Biochemist: Which surface of the target does the binder cover?

Structural biologist: The target is the roadblock dynein light chain from Trypanosoma. The binder, a nanobody, covers its first helix, the loop after it, and neighboring strands and loops. Every structure and binding verdict here comes from computation, not from experimental measurement.

Biochemist: The target sequence is: MTSERVESVLELITYTKGVAGAVVCNRNGEPIRDSFQDLDRNRAVAYSNMAADLARDAALLFSADESLDAVRVRSLNNEIIIKCHEEFLLVVIQELTK

The starting nanobody is: QVQLQESGGGLVQAGDSLRLSCTTSGSSFSTARIGWFRQAPGEEREFGASITSSDKTYYADSVKGRFTISRDNAKNTVYLQMNSLKAEDTAVYYCAANVRKSAGSLSATAYWGQGTQVTVSS

Here is the predicted structure of the unmutated complex.
């Protein structure tokens, strides 16, 4: 993804029903953009760091010639999806609905 | 509940300017992130511009330098000033709000307006 495309995707996701928040970061866990309010900027760093660590570790579960596509972490009421695409990670926090 | 109403759309000629307004009802405007999106017939909805509660602004490359988003908290209104309009700007323009559910909460919800038509004739 280019920087402009990543920003456009995050903006669309930010206004999707059920999405509590979203962050785009690089594979080193450095945040590029987030949907959080300005007072919550530390959350973007925390999610980015955790997402990069999870993606790196989860990739080890698969063979070297199979690229990790996504990591899904589900709690009782929420799901966090880390979508891997090239040098970027898109982290989406969703509220579960029935 | 937050309700959003767009206004200011219409028919203009290429090169003209137009100002869209998005007025919100509800107590959460001052903490909301507001975005403008557009959708031409047969196309997917496309990001245009957004503004955070602290007035940080973001723009799609296709509108940078021509469109300006701003907010007036006293009027619960976000504006999209569109200059140097082109035929490819023809679309229905929607405003959307991302509103935090409570102070200190990560959780937010989204609301959408009904849209306003902008038609740019060449």

Where do they meet?

Structural biologist: Numbering runs sequentially along each chain, without an antibody scheme. Binder Arg33, Gly35, Phe37, Ala96, Asn98, Ala110 and Trp112 surround target Tyr15. Binder Arg33 and Ser50 engage target Glu11, and CDR3 reaches target Asp40, Ile93 and Glu95. Each step is compared with the incumbent, the best design so far, and only improvements carry forward.

Biochemist: What does Thr31→Asn do in CDR1?

Structural biologist: It is predicted to strengthen binding and enters the incumbent. Both residues only graze target Gln37, while binder Thr52 and the Ser54 backbone lose hydrogen bonds to target Asp38. These contacts do not explain the gain.

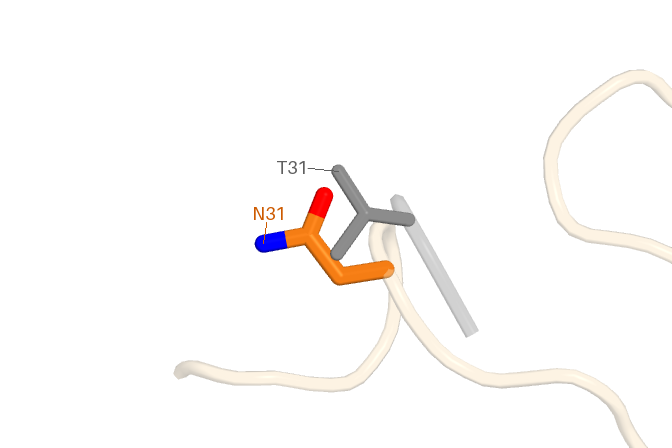
Thr31→Asn, with the old side chain gray and the new one orange; target residues, blue in the close-ups, are too distant to be drawn here. Dashes in these pictures mark polar contacts in a single prediction; only those that persist from model to model count as bonds in the text.

Biochemist: And next door, Ala32→Arg?

Structural biologist: That is predicted to weaken binding greatly. Alanine lies just within reach of target Gln37, whereas arginine leaves no reliable model of the complex. A long, charged side chain may not fit this part of CDR1.

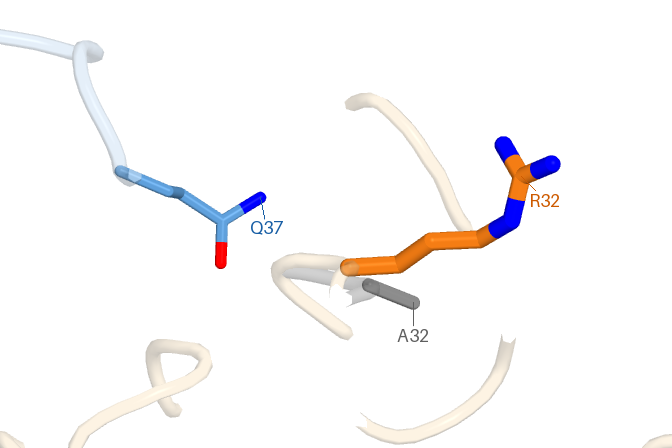
Ala32→Arg laid onto the earlier design's pose, beside target Gln37.

Biochemist: What about Tyr58→Phe/Ala110→Ser?

Structural biologist: The pair is computed to be highly unfavorable. Tyr58 in CDR2 rests against target Arg33, and Ala110 in CDR3 against target Tyr15. Removing a hydroxyl from one and adding one to the other leaves the binding mode uncertain, and neither mutation can be blamed individually.

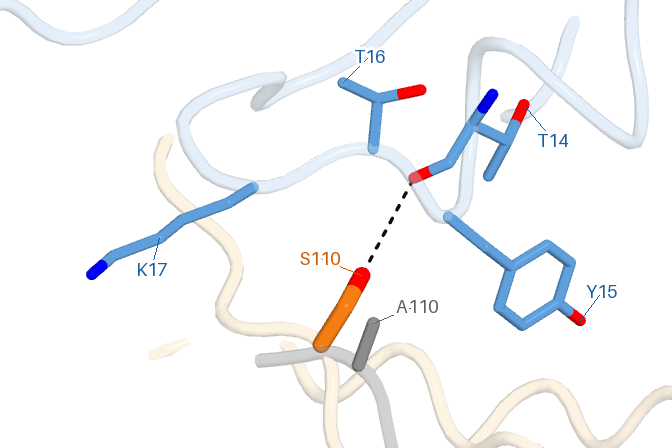
Ala110→Ser with target Thr14, Tyr15, Thr16 and Lys17.

Biochemist: How does Tyr58→Glu/Ser105→Asn fare?

Structural biologist: It is predicted to be strongly deleterious. Glutamate might pair with target Arg33, but it replaces the ring lying there and brings negative charge near target Glu11. Ser105 in CDR3 has no stable contact to lose. With no dependable pose and both changed together, the cause stays open.

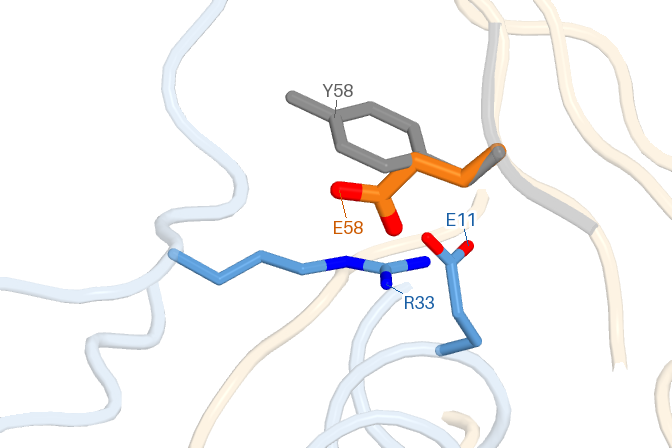
Tyr58→Glu laid onto the earlier design's pose, with target Glu11 and Arg33.

Biochemist: What happens with Gly35→Val in CDR1?

Structural biologist: Binding is predicted to weaken sharply. The glycine backbone hydrogen-bonds to target Tyr15, and the valine variant finds no convincing placement. I infer that the absence of a side chain leaves room for the tyrosine ring.

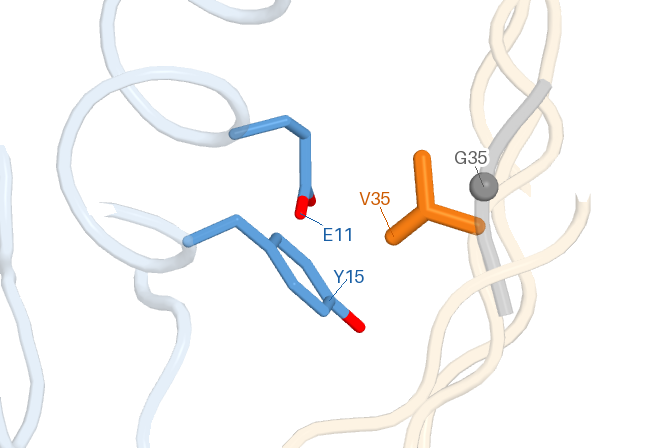
Gly35→Val with target Glu11 and Tyr15.

Biochemist: And Asn98→His in CDR3?

Structural biologist: This is predicted to be beneficial and joins Asn31 in the incumbent. Asparagine hydrogen-bonds to the target Thr14 backbone and, through its own backbone, to target Gln37. Histidine keeps the packing against Thr14 and Tyr15 but bonds to the target Val19 backbone instead. Its flat, polar ring may suit a spot offering both packing surface and exposed backbone.

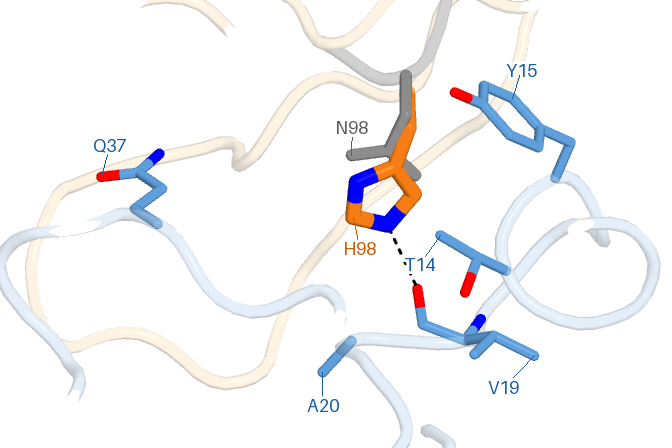
Asn98→His with target Thr14, Tyr15, Val19, Ala20 and Gln37.

Biochemist: What comes of Thr52→Asp/Tyr59→Val in CDR2?

Structural biologist: The combination is computed to be favorable, so both mutations carry forward. Neither old residue has a persistent contact, nor does Val59, and Asp52 only brushes target Gln37. In CDR3, Leu106 gains contact with target Asn78 and Ala108 forms a backbone-to-backbone hydrogen bond with target Gly18, while Arg100 leaves Gln37. The benefit may be indirect, and I cannot assign it to either mutation.

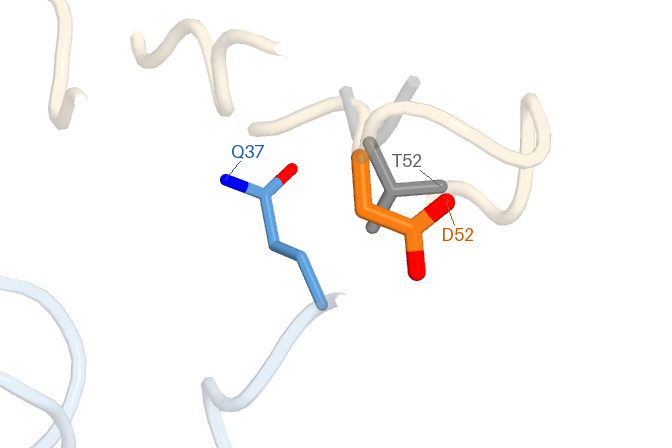
Thr52→Asp beside target Gln37.

Biochemist: How about Gly35→Ile?

Structural biologist: A large loss of binding is predicted. As with valine, no trustworthy complex replaces the one where glycine bonds to target Tyr15. Both branched side chains probably fill space that the ring needs.

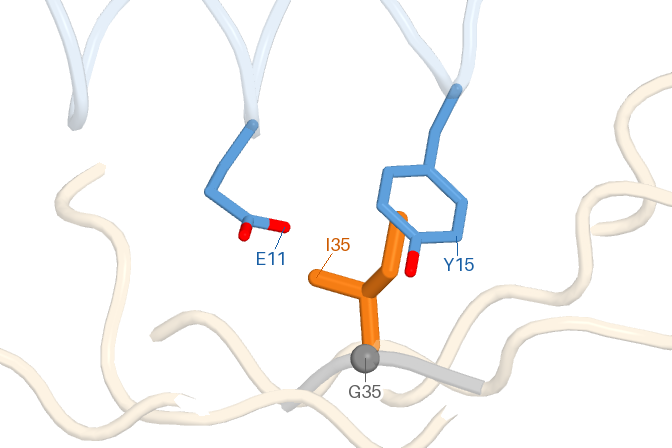
Gly35→Ile laid onto the earlier design's pose, with target Glu11 and Tyr15.

Biochemist: What does Ser50→Arg do in CDR2?

Structural biologist: It is predicted to weaken binding. Serine's hydrogen bond to target Glu11 gives way to a salt bridge, and arginine also bonds to the target Phe36 backbone. However, binder Tyr58 loses contact with target Arg33, and framework contacts along the helix shift. Accommodating the long side chain may cost more than the charge pair returns.

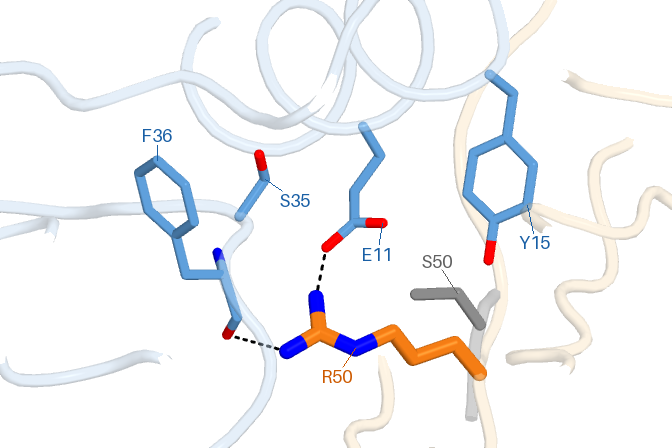
Ser50→Arg with target Glu11, Tyr15, Ser35 and Phe36.

Biochemist: And Tyr58→Arg?

Structural biologist: That is computed to be unfavorable. Arginine trades the packing on target Arg33 for salt bridges to target Glu11 and Asp34 and hydrogen bonds to the Asp34 and Phe36 backbones. It also approaches the like-charged target Arg41, and binder Gly35 loses its bond to Tyr15. The new polar contacts seemingly fail to offset that disturbance.

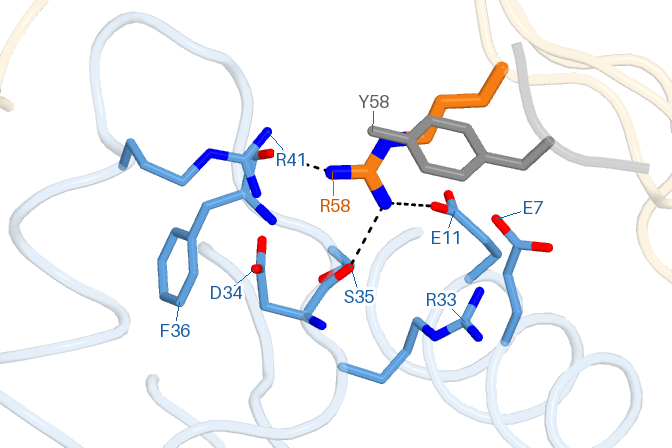
Tyr58→Arg with target Glu7, Glu11, Arg33, Asp34, Ser35, Phe36 and Arg41.

Biochemist: What about Ser107→Leu in CDR3?

Structural biologist: It is predicted to be severely deleterious. Serine hydrogen-bonds to target Glu95, whereas leucine can only lean against it. Neighboring binder Leu106 also loses its packing with target Ala20, Asn78 and Ile93. The hydroxyl probably both satisfies the carboxylate and holds this stretch of loop in place.

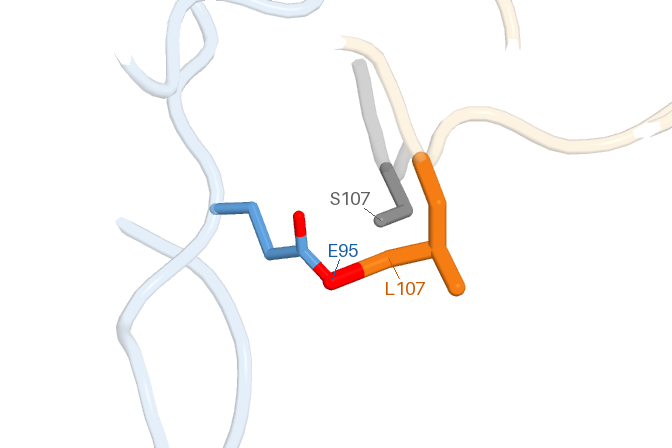
Ser107→Leu beside target Glu95.

Biochemist: How does Ile34→Val in CDR1 compare?

Structural biologist: It is predicted to be neutral, so the incumbent keeps isoleucine. Either residue makes only glancing contact with target Tyr15. Elsewhere, binder Leu106 loses some packing while binder Phe47 and Arg100 gain some, with no clear net effect.

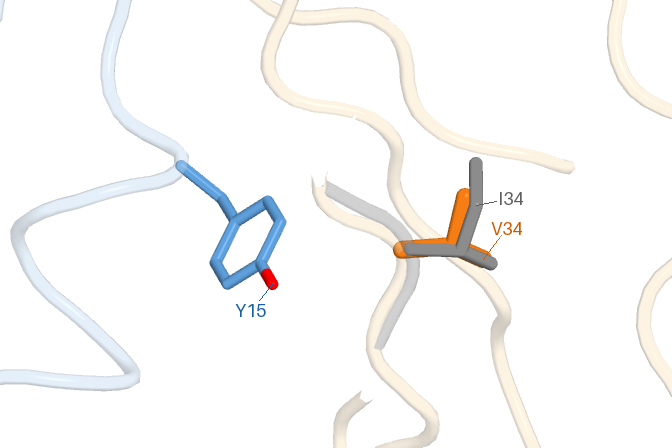
Ile34→Val beside target Tyr15.

Biochemist: And Ala96→Trp, at the base of CDR3?

Structural biologist: This is predicted to weaken binding drastically. Alanine's methyl group sits against target Tyr15, and with tryptophan the complex cannot be modelled with confidence. The bulky indole likely competes for the tyrosine's space.

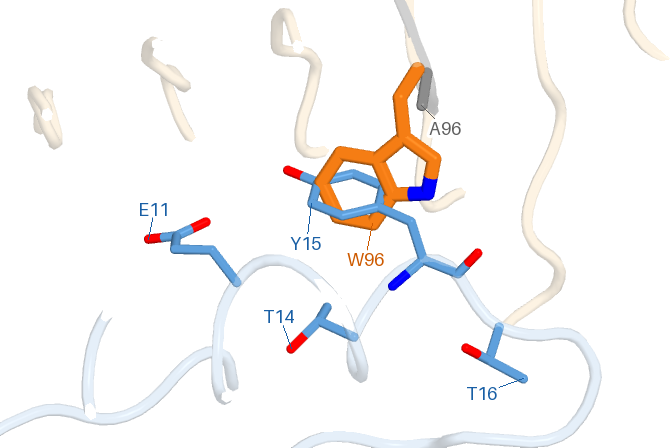
Ala96→Trp laid onto the earlier design's pose, with target Glu11, Thr14, Tyr15 and Thr16.

Biochemist: What follows from Arg33→Tyr in the binder's CDR1?

Structural biologist: The mutation is computed to be very unfavorable. Arginine forms a salt bridge with target Glu11, hydrogen-bonds to Tyr15 and Gln37, and lies against Tyr15 and Ser35. Tyrosine removes the like-charge pairing with the target's own Arg33 and hydrogen-bonds to it and to Glu11. But the salt bridge is gone, and binder Ser107 loses its bond to target Glu95. Positive charge beside Glu11 appears worth the nearby repulsion.

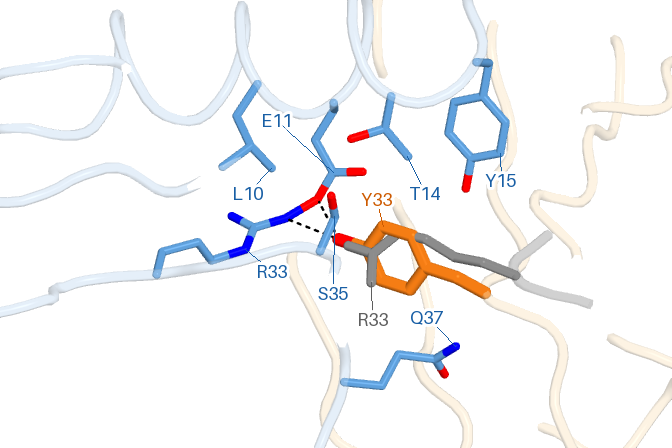
Binder Arg33→Tyr with target Leu10, Glu11, Thr14, Tyr15, Arg33, Ser35 and Gln37.

Biochemist: What about Tyr58→Gln/Ala103→Tyr?

Structural biologist: Together they are predicted to be deleterious. Glutamine stays against target Arg33, adding hydrogen bonds to it and to the target Asp34 backbone. Tyr103 in CDR3 reaches target Leu39, where alanine has no lasting contact. Meanwhile, binder Ser50 loses its bond to Glu11 and framework contacts shift. Either mutation could be responsible.

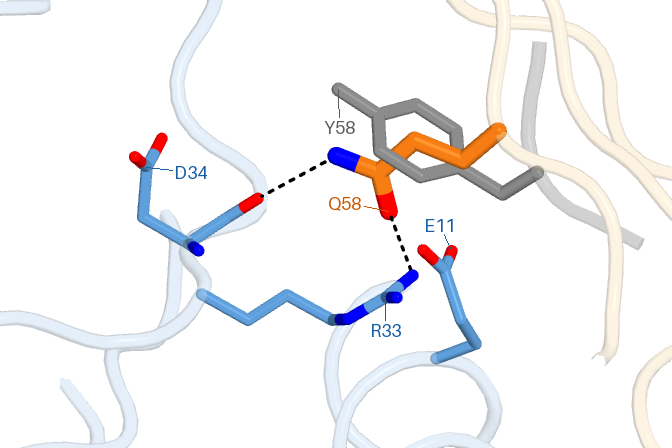
Tyr58→Gln with target Glu11, Arg33 and Asp34.

Biochemist: How does Ala110→Asn turn out?

Structural biologist: Weaker binding is predicted. Asparagine keeps alanine's contacts with target Tyr15 and Thr16 and adds hydrogen bonds to the Thr14 and Thr16 backbones. However, binder His98 switches from the Val19 backbone to that of Thr14, Ala108 loses its bond to target Gly18, and Leu106 leaves target Ala20. The larger, polar residue seems to unseat the surrounding CDR3.

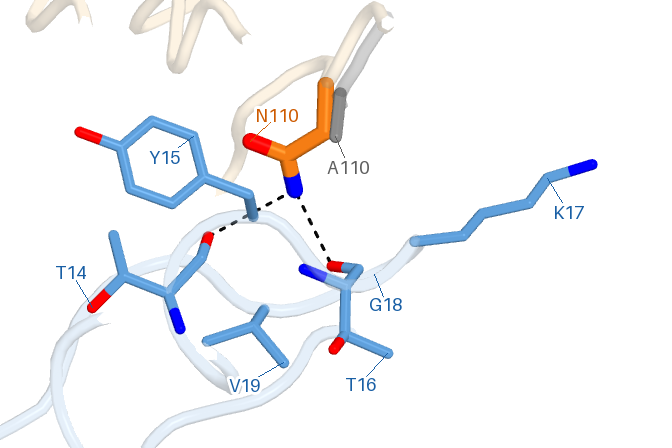
Ala110→Asn with target Thr14, Tyr15, Thr16, Lys17, Gly18 and Val19.

Biochemist: And Arg33→Ile/Asp52→Val?

Structural biologist: That pair is predicted to weaken binding substantially, and it yields no credible pose. Isoleucine cannot reproduce arginine's salt bridge to target Glu11, while Asp52 has only a faint contact with target Gln37 to lose. The tyrosine result makes position 33 the likelier cause, though this step does not isolate it.

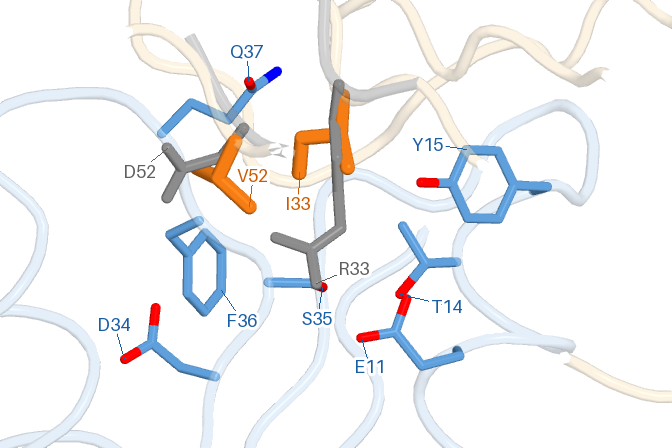
Arg33→Ile/Asp52→Val laid onto the earlier design's pose, with target Glu11, Thr14, Tyr15, Asp34, Ser35, Phe36 and Gln37.

Biochemist: What does Ser50→Gly do?

Structural biologist: Binding is predicted to be essentially unchanged, and serine stays. The hydrogen bond to target Glu11 disappears, as does binder Arg33's bond to Tyr15. Given the arginine result, staying small may matter more here than bonding to Glu11.

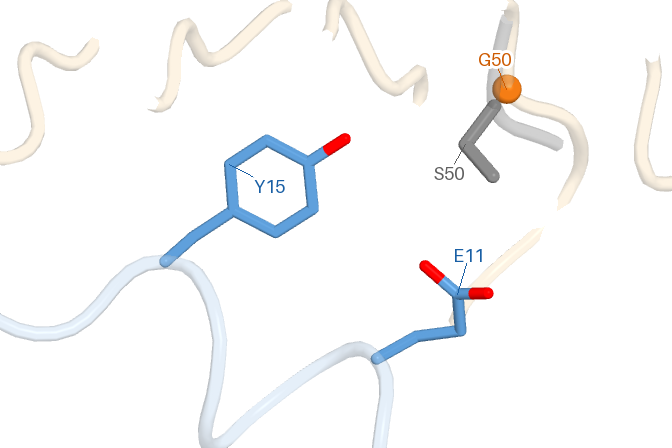
Ser50→Gly with target Glu11 and Tyr15.

Biochemist: Which design is best overall?

Structural biologist: The one carrying Thr31→Asn/Thr52→Asp/Tyr59→Val/Asn98→His. It is predicted to bind far more strongly than the start, with a confidently modelled interface. Its sequence is: QVQLQESGGGLVQAGDSLRLSCTTSGSSFSNARIGWFRQAPGEEREFGASIDSSDKTYVADSVKGRFTISRDNAKNTVYLQMNSLKAEDTAVYYCAAHVRKSAGSLSATAYWGQGTQVTVSS

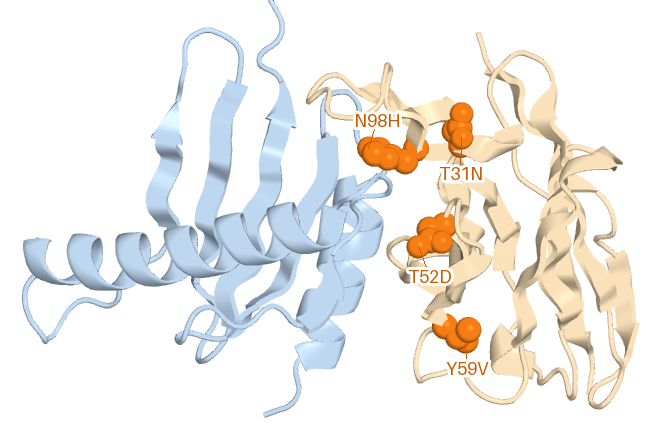
The whole final complex, with the target pale blue, the binder pale orange and side chains that differ from the start as orange spheres.

Biochemist: So what does this target want from a binder?

Structural biologist: The predictions favor a close-fitting pocket for target Tyr15, with binder Gly35, Ala96 and Ala110 kept small and Phe37 and Trp112 supplying aromatic walls. They favor binder Arg33 opposite target Glu11, a small residue at 50, and Tyr58 against target Arg33. In CDR3, they favor His98 reaching the target Val19 backbone, and Ser107 bonding to target Glu95 beside the hydrophobic Leu106. Asn31 and the Asp52/Val59 pair are also favored, for less evident reasons.

They argue against bulk around Tyr15, arginine at binder positions 32, 50 or 58, and leucine facing Glu95. On this surface, extra salt bridges and hydrogen bonds tend not to improve predicted binding when they displace the contacts already in place.